Mutations in a nanobody designed against UPF0237 protein UC3_00833

The target was the bacterial UPF0237 protein UC3_00833.

Target sequence: MRGILTVVGKDKVGIIAGVSQELAALNLNILDVSQTIMDNYFTMMMVLSLEKSTVSFEEIREKLNVLGQSLGVTIHIQNEEIFNTMHKL

Starting nanobody, numbered sequentially along the chain: QLQLQESGPGLVKPSETLSLTCTVSGGSDSDTVDVDSWIRQPPGKGLEWIGHIILGRGTLYNPSLENRVTISVDTSKNQFSLKLSSVTAADTAVYYCARLEIDPEEPDEREYRGQGTLVTVSS

Folding the sequences together gives this model.
């Protein structure tokens, strides 16, 4: 199962280090990364492997949201199955 | 409130290029970073993520498809598009477009998905 991670916020020291440390703690392997800085905003997208995670996807999502708050950025993670549960308007 | 609508041919011949467009309407006044995505669901299977684009910042594609996929944006028409080359019957699926709006100044995000369009790959 794969996760798609998006990180957006004002660029500052420690964003990549903080995200990578949390991913390692959650046993999430990084498969691909795209990153850029434009107009002083940091933007990063990752493909992650969730296969070796020891916790549920909801717990992963919550921990990454808390990390985002502490780093001052938005961290959003989606898995392939979450698109099945997205609310239609 | 945003609305997303997929459009494009419902029938594509093998080896040709599948081409779809997502039209975004009902835009908001907020400054957001928009993550525009394509997802598909083959008959009787789960959803498969195809790729993301953030205008002016980059793309990320599903590694299993990346040699055949291009996602692009046409800002003049409020549209983003999918091209999937060299299609086979395995590419028959319902295709969805989606947008994730992220406020870069405050932790706030909104998710939107289109209703989907069936594309059949058949000779």
């Amino acid at each position: 199962m794969r996760g798609i991670l998006t990180v957006v916020g004002k660029d500052k020291v420690g964003i990549i280090a903080g995200v990578s440390q949390e991913l390692a703690a959650l046993n999430l392997n990084i498969l691909d990364v795209s990153q850029t800085i434009m107009d002083n905003y940091f933007t990063m997208m990752m493909v992650l492997s969730l296969e070796k995670s020891t916790v549920s996807f909801e717990e992963i999502r919550e921990k990454l949201n808390v990390l985002g708050q502490s780093l001052g950025v938005t961290i959003h993670i989606q898995n392939e199955e979450i698109f099945n549960t997205m609310h239609k308007l | 409130q945003l609305q997303l609508q997929e459009s494009g041919p419902g029938l594509v011949k093998p080896s040709e290029t599948l081409s779809l467009t997502c039209t975004v309407s009902g835009g908001s006044d907020s400054d957001t970073v928009d993550v525009d995505s394509w997802i598909r669901q083959p008959p009787g299977k789960g959803l498969e993520w195809i790729g993301h684009i953030i205008l002016g910042r980059g793309t990320l594609y599903n590694p299993s498809l990346e040699n055949r996929v291009t996602i692009s944006v046409d800002t003049s028409k409020n549209q983003f598009s999918l091209k999937l080359s060299s299609v086979t019957a395995a590419d028959t699926a319902v295709y969805y477009c989606a947008r994730l709006e992220i406020d870069p100044e405050e932790p706030d995000e909104r998710e939107y998905r289109g209703q989907g369009t069936l594309v059949t790959v058949s000779s």

All structures were modeled, so every effect on binding is a prediction rather than a measurement.

1. The mutation D31K reversed a charge in the nanobody's CDR1, where the aspartate had made no lasting contact with the target. Predicted binding was essentially unchanged, and the starting design remained the template. The lysine found no partner either. Elsewhere, binder W49 gained contact with target F83, while binder E105 lost its salt bridge to target K10. Position 31 probably lay too far from the target for its charge to matter.

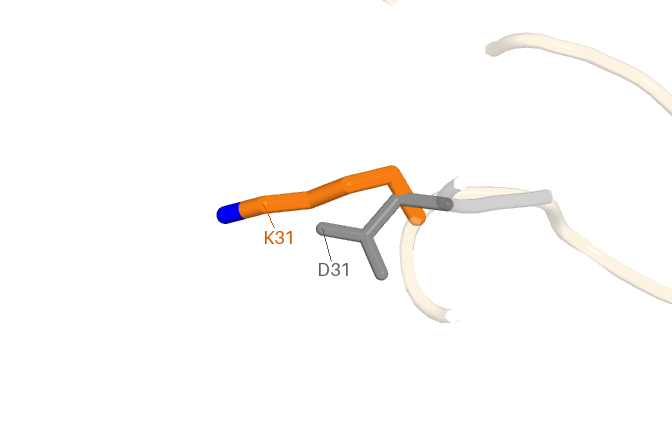
D31K, with the old side chain in gray and the new in orange; target residues, blue in close-ups, were too distant to be drawn here. In every panel, a dashed line is a polar contact in that particular model; the description keeps to bonds found in a majority of the models.

2. In CDR3, L100Q put a polar amide in place of a leucine that rested against target H76. The mutant was predicted to bind far more weakly and was discarded. It could not be placed on the target with confidence, so no new contacts could be assigned. A plausible explanation was that this site favored a nonpolar side chain, since burying an amide carries a cost in lost hydration.

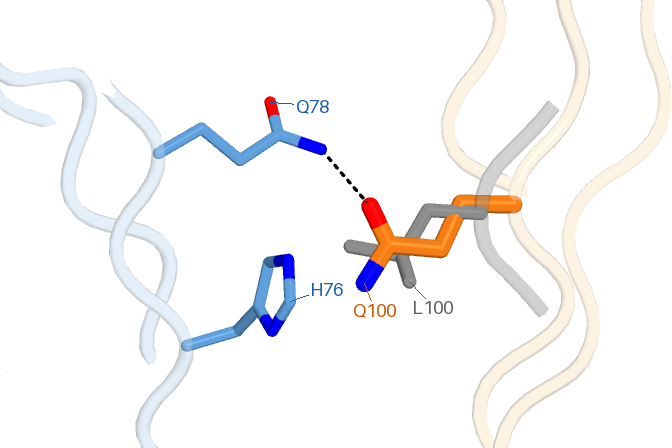
L100Q, shown with target H76 and Q78.

3. R57V shortened a CDR2 arginine that lay against target T36 and T43 and formed hydrogen bonds to T43 and the backbone of Y41. The mutation was computed to be about neutral, and the template was kept. Valine preserved the packing without the hydrogen bonds, while binder W49 and I102 gained contacts with target F83 and T6, respectively. The lost bonds may have been worth little in competition with water, or the added packing may have offset them.

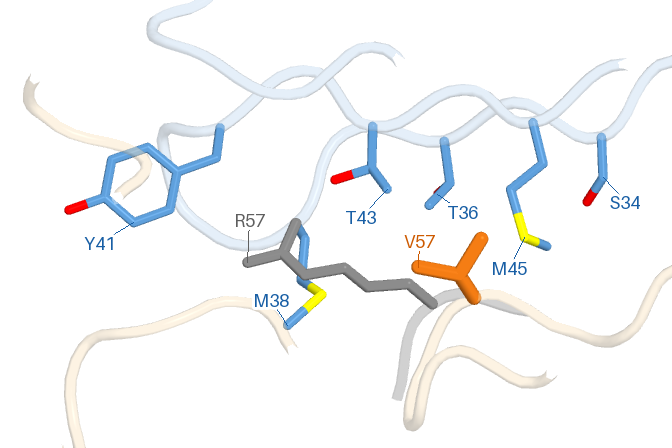
R57V, with target S34, T36, M38, Y41, T43 and M45.

4. G58L added a side chain to a CDR2 position where glycine had only grazed target S34 and M45. This mutant was predicted to bind more tightly and became the template. The leucine lay across target strand residues S34, Q35, T36, T43 and M45. Its neighbors adjusted too: binder T59 formed a backbone hydrogen bond to target S34, and binder L55 and R57 met target M38, with the arginine giving up its earlier contacts. The gain probably came from covering vacant surface and seating the loop along the target's strand.

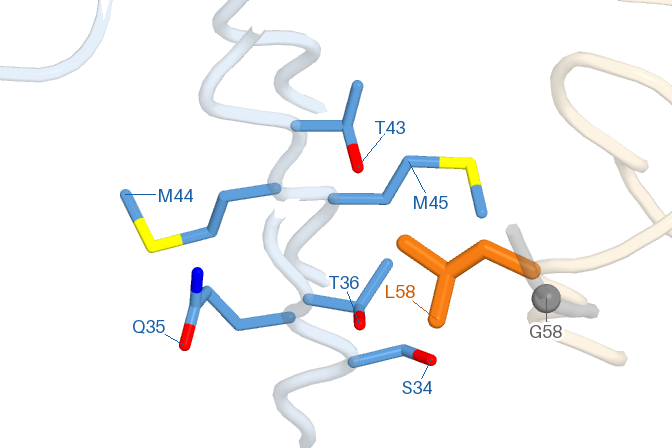
G58L, with target S34, Q35, T36, T43, M44 and M45.

5. D108T removed a negative charge from CDR3, at a residue with no persistent target contact. Predicted binding stayed about the same, and the mutation was not retained. Threonine likewise made no steady contact, suggesting that this side chain had little part in recognition.

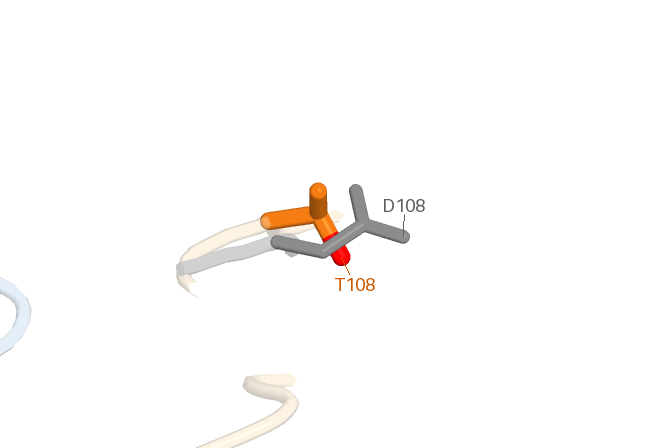
D108T, with no target residue near enough to be drawn.

6. L100N exchanged the CDR3 leucine beside target H76 for a polar residue of similar size. The result was a poorer predicted binder, so leucine stayed. Asparagine formed a hydrogen bond to target Q78 but no longer packed against H76. The penalty was smaller than with glutamine, yet both amides pointed to a preference for nonpolar packing that a new hydrogen bond did not replace.

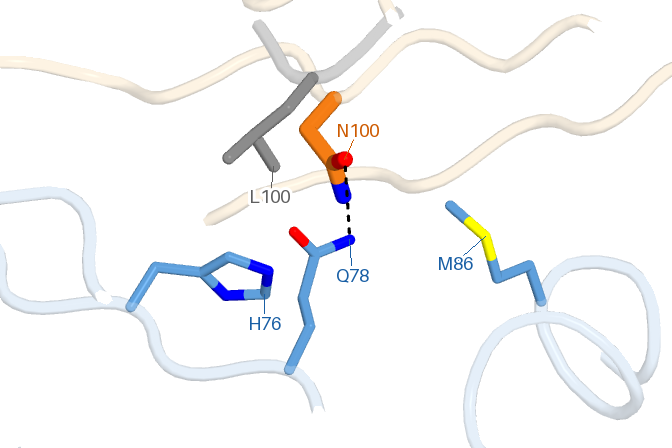
L100N, beside target H76, Q78 and M86.

7. R57T placed a small, uncharged residue in CDR2, where the template's arginine now leaned on target M38. There was no appreciable change in predicted binding, and the template stood. Threonine scarcely reached M38, which implied that the arginine's contact with it contributed little.

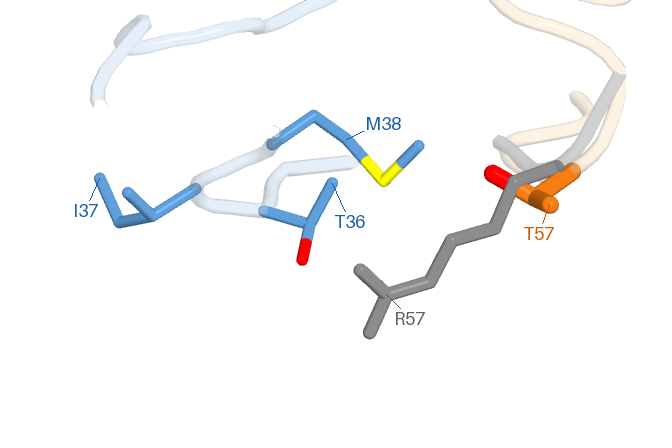
R57T, beside target T36, I37 and M38.

8. L58N substituted an amide for the CDR2 leucine that covered target S34, Q35, T36, T43 and M45. The mutant was predicted to bind about as tightly as the template, which kept its leucine. Asparagine remained against T36 and M45 and added a hydrogen bond to S34. This partly polar patch apparently allowed a hydrogen bond to stand in for some packing, unlike the site around binder position 100.

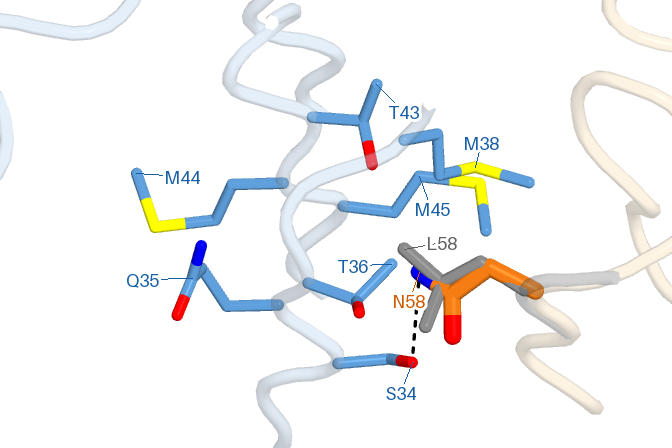
L58N, with target S34, Q35, T36, M38, T43, M44 and M45.

9. E105D trimmed one methylene from a CDR3 glutamate that was hydrogen-bonded to target Y41. The computed effect was neutral, and glutamate was kept. Aspartate made the same bond, so either length seemed able to bring a carboxylate to the tyrosine.

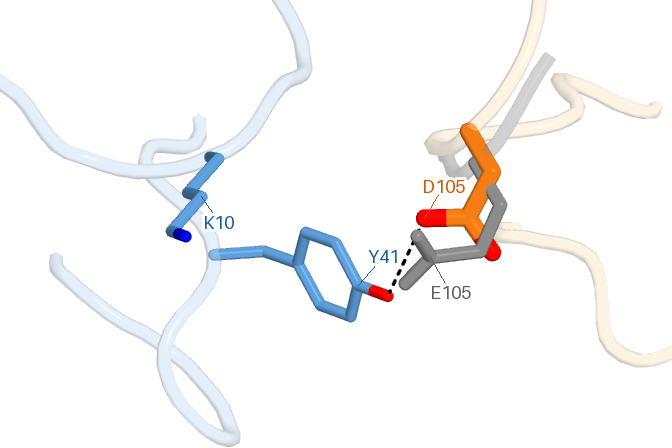
E105D, shown with target K10 and Y41.

10. L60G removed a CDR2 side chain that contacted target D32, S34, M45, M46 and V47. Predicted binding was sharply reduced, and the mutant was dropped. No reliable arrangement of the complex emerged. The leucine had probably served as a hydrophobic anchor on the target's sheet, although the flexibility of glycine could also have unsettled the binder's backbone.

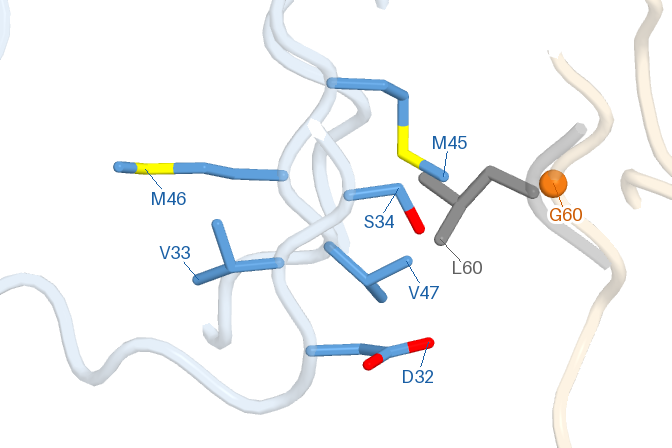
L60G, with target D32, V33, S34, M45, M46 and V47.

11. E109D shortened a CDR3 glutamate that both touched target H76 and formed a hydrogen bond with it. Mutant and template were comparable predicted binders, and the template was retained. Aspartate preserved both interactions, which suggested that the exact reach of the acidic group was unimportant.

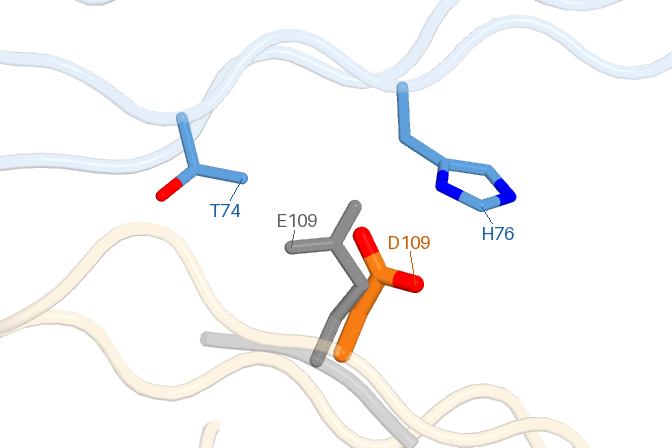
E109D, beside target T74 and H76.

12. R57E reversed the charge of the CDR2 residue lying against target M38. This left predicted binding about where it had been, and arginine stayed. Glutamate also lay against M38. Because methionine is uncharged, the contact presumably used the aliphatic stem that both side chains possess.

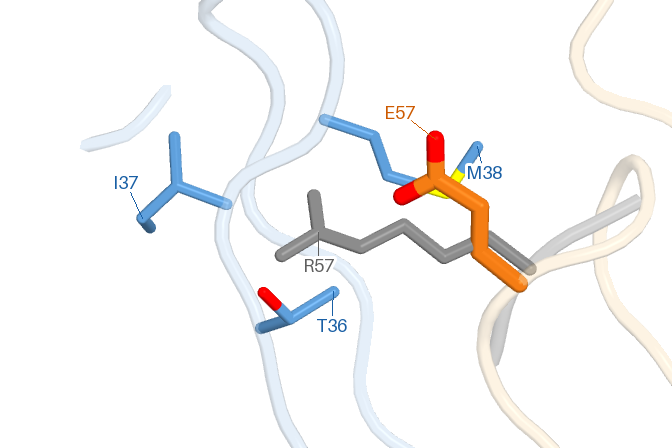
R57E, shown with target T36, I37 and M38.

13. L55G removed the side chain of a CDR2 leucine that also rested on target M38. The mutation was computed to be favorable and joined G58L in the template. Glycine made only a glancing contact with M38, and nothing was gained elsewhere, so the contacts did not explain the improvement. Relief of crowding, or a loop conformation more accessible to glycine, was a possible cause.

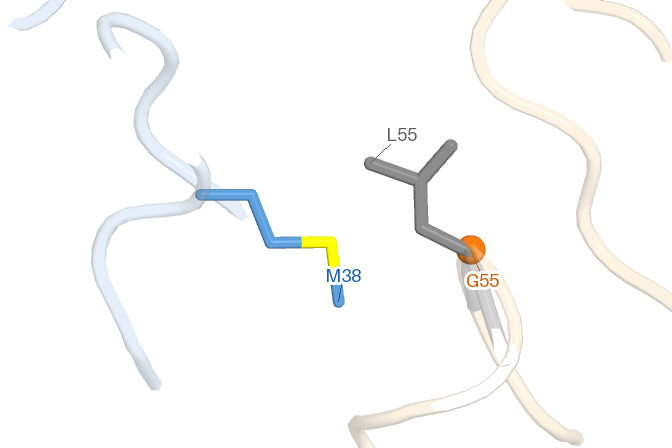
L55G, beside target M38.

14. R57E was then made in the template carrying G55, where the arginine still touched target M38. Predicted binding was again unchanged, and the mutation was not carried forward. Glutamate maintained the contact. Taken with valine and threonine, it indicated that position 57 was tolerant of both size and charge.

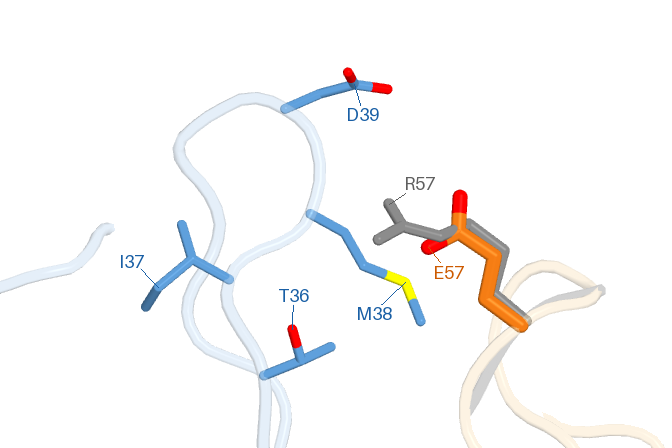
R57E, with target T36, I37, M38 and D39.

15. P107L replaced a CDR3 proline that only brushed target V73 and T74. The mutant was a better predicted binder and became the template. Leucine settled against G72 and V73 in a target loop. Its longer nonpolar side chain probably reached surface that the proline ring could not, though freeing the backbone may also have helped.

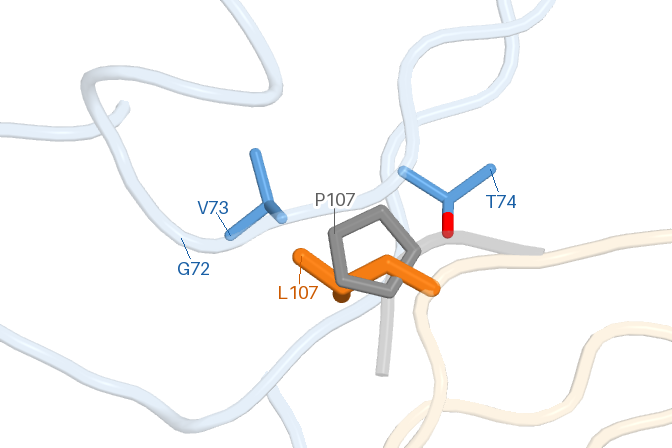
P107L, with target G72, V73 and T74.

16. Y112W enlarged an aromatic residue of CDR3 that had no stable contact with the target. The exchange made little difference to predicted binding, and tyrosine was kept. Tryptophan just skimmed target M86, apparently too lightly for the larger ring to be useful.

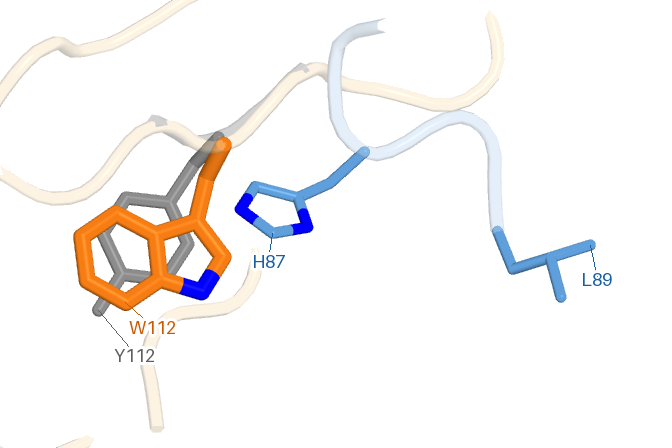
Y112W, shown with target H87 and L89.

17. I54Y introduced an aromatic ring into CDR2, where isoleucine fitted against target M38, T43 and M45. The mutation was computed to be strongly unfavorable and was rejected. Tyrosine contacted T36, M38 and T43 but not M45. Binder L58 also lost contact with target T43, while binder L100 gained one with target T6. The ring was probably too bulky for the site, sacrificing the packing on M45 and disturbing the neighboring leucine.

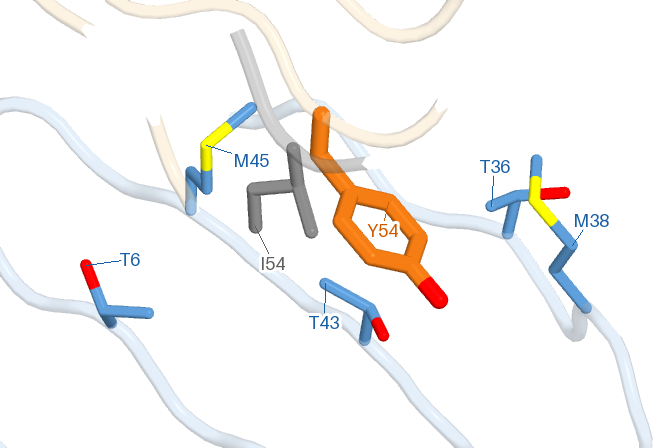
I54Y, with target T6, T36, M38, T43 and M45.

The best design combined G58L, L55G and P107L. It was predicted to bind much more tightly than the starting nanobody, and its interface was modeled with moderate confidence.

Final sequence: QLQLQESGPGLVKPSETLSLTCTVSGGSDSDTVDVDSWIRQPPGKGLEWIGHIIGGRLTLYNPSLENRVTISVDTSKNQFSLKLSSVTAADTAVYYCARLEIDPEELDEREYRGQGTLVTVSS

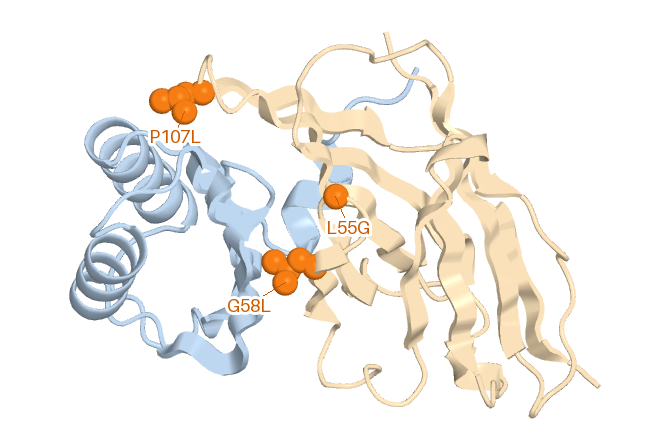
The whole final complex, with the target in pale blue, the binder in pale orange and the side chains that differ from the start as orange spheres.

The predictions favored a binder that covered the target's strands with medium-sized aliphatic side chains. In CDR2, this meant I54 and L60 around target M45, together with leucine or asparagine instead of glycine at position 58. Glycine was preferred to leucine at position 55. In CDR3, it meant L100 against target H76 and L107 against target G72 and V73.

Binder positions 105 and 109 supplied hydrogen bonds to target Y41 and H76, respectively, and accepted either acidic residue. Framework residues I39, L47 and W49 covered target F83, although their importance went untested. Binder positions 31, 57, 108 and 112 were indifferent to the mutations tried. The changes to avoid, according to the predictions, were a polar amide at position 100, loss of the side chain at 60 and a ring as bulky as tyrosine at 54.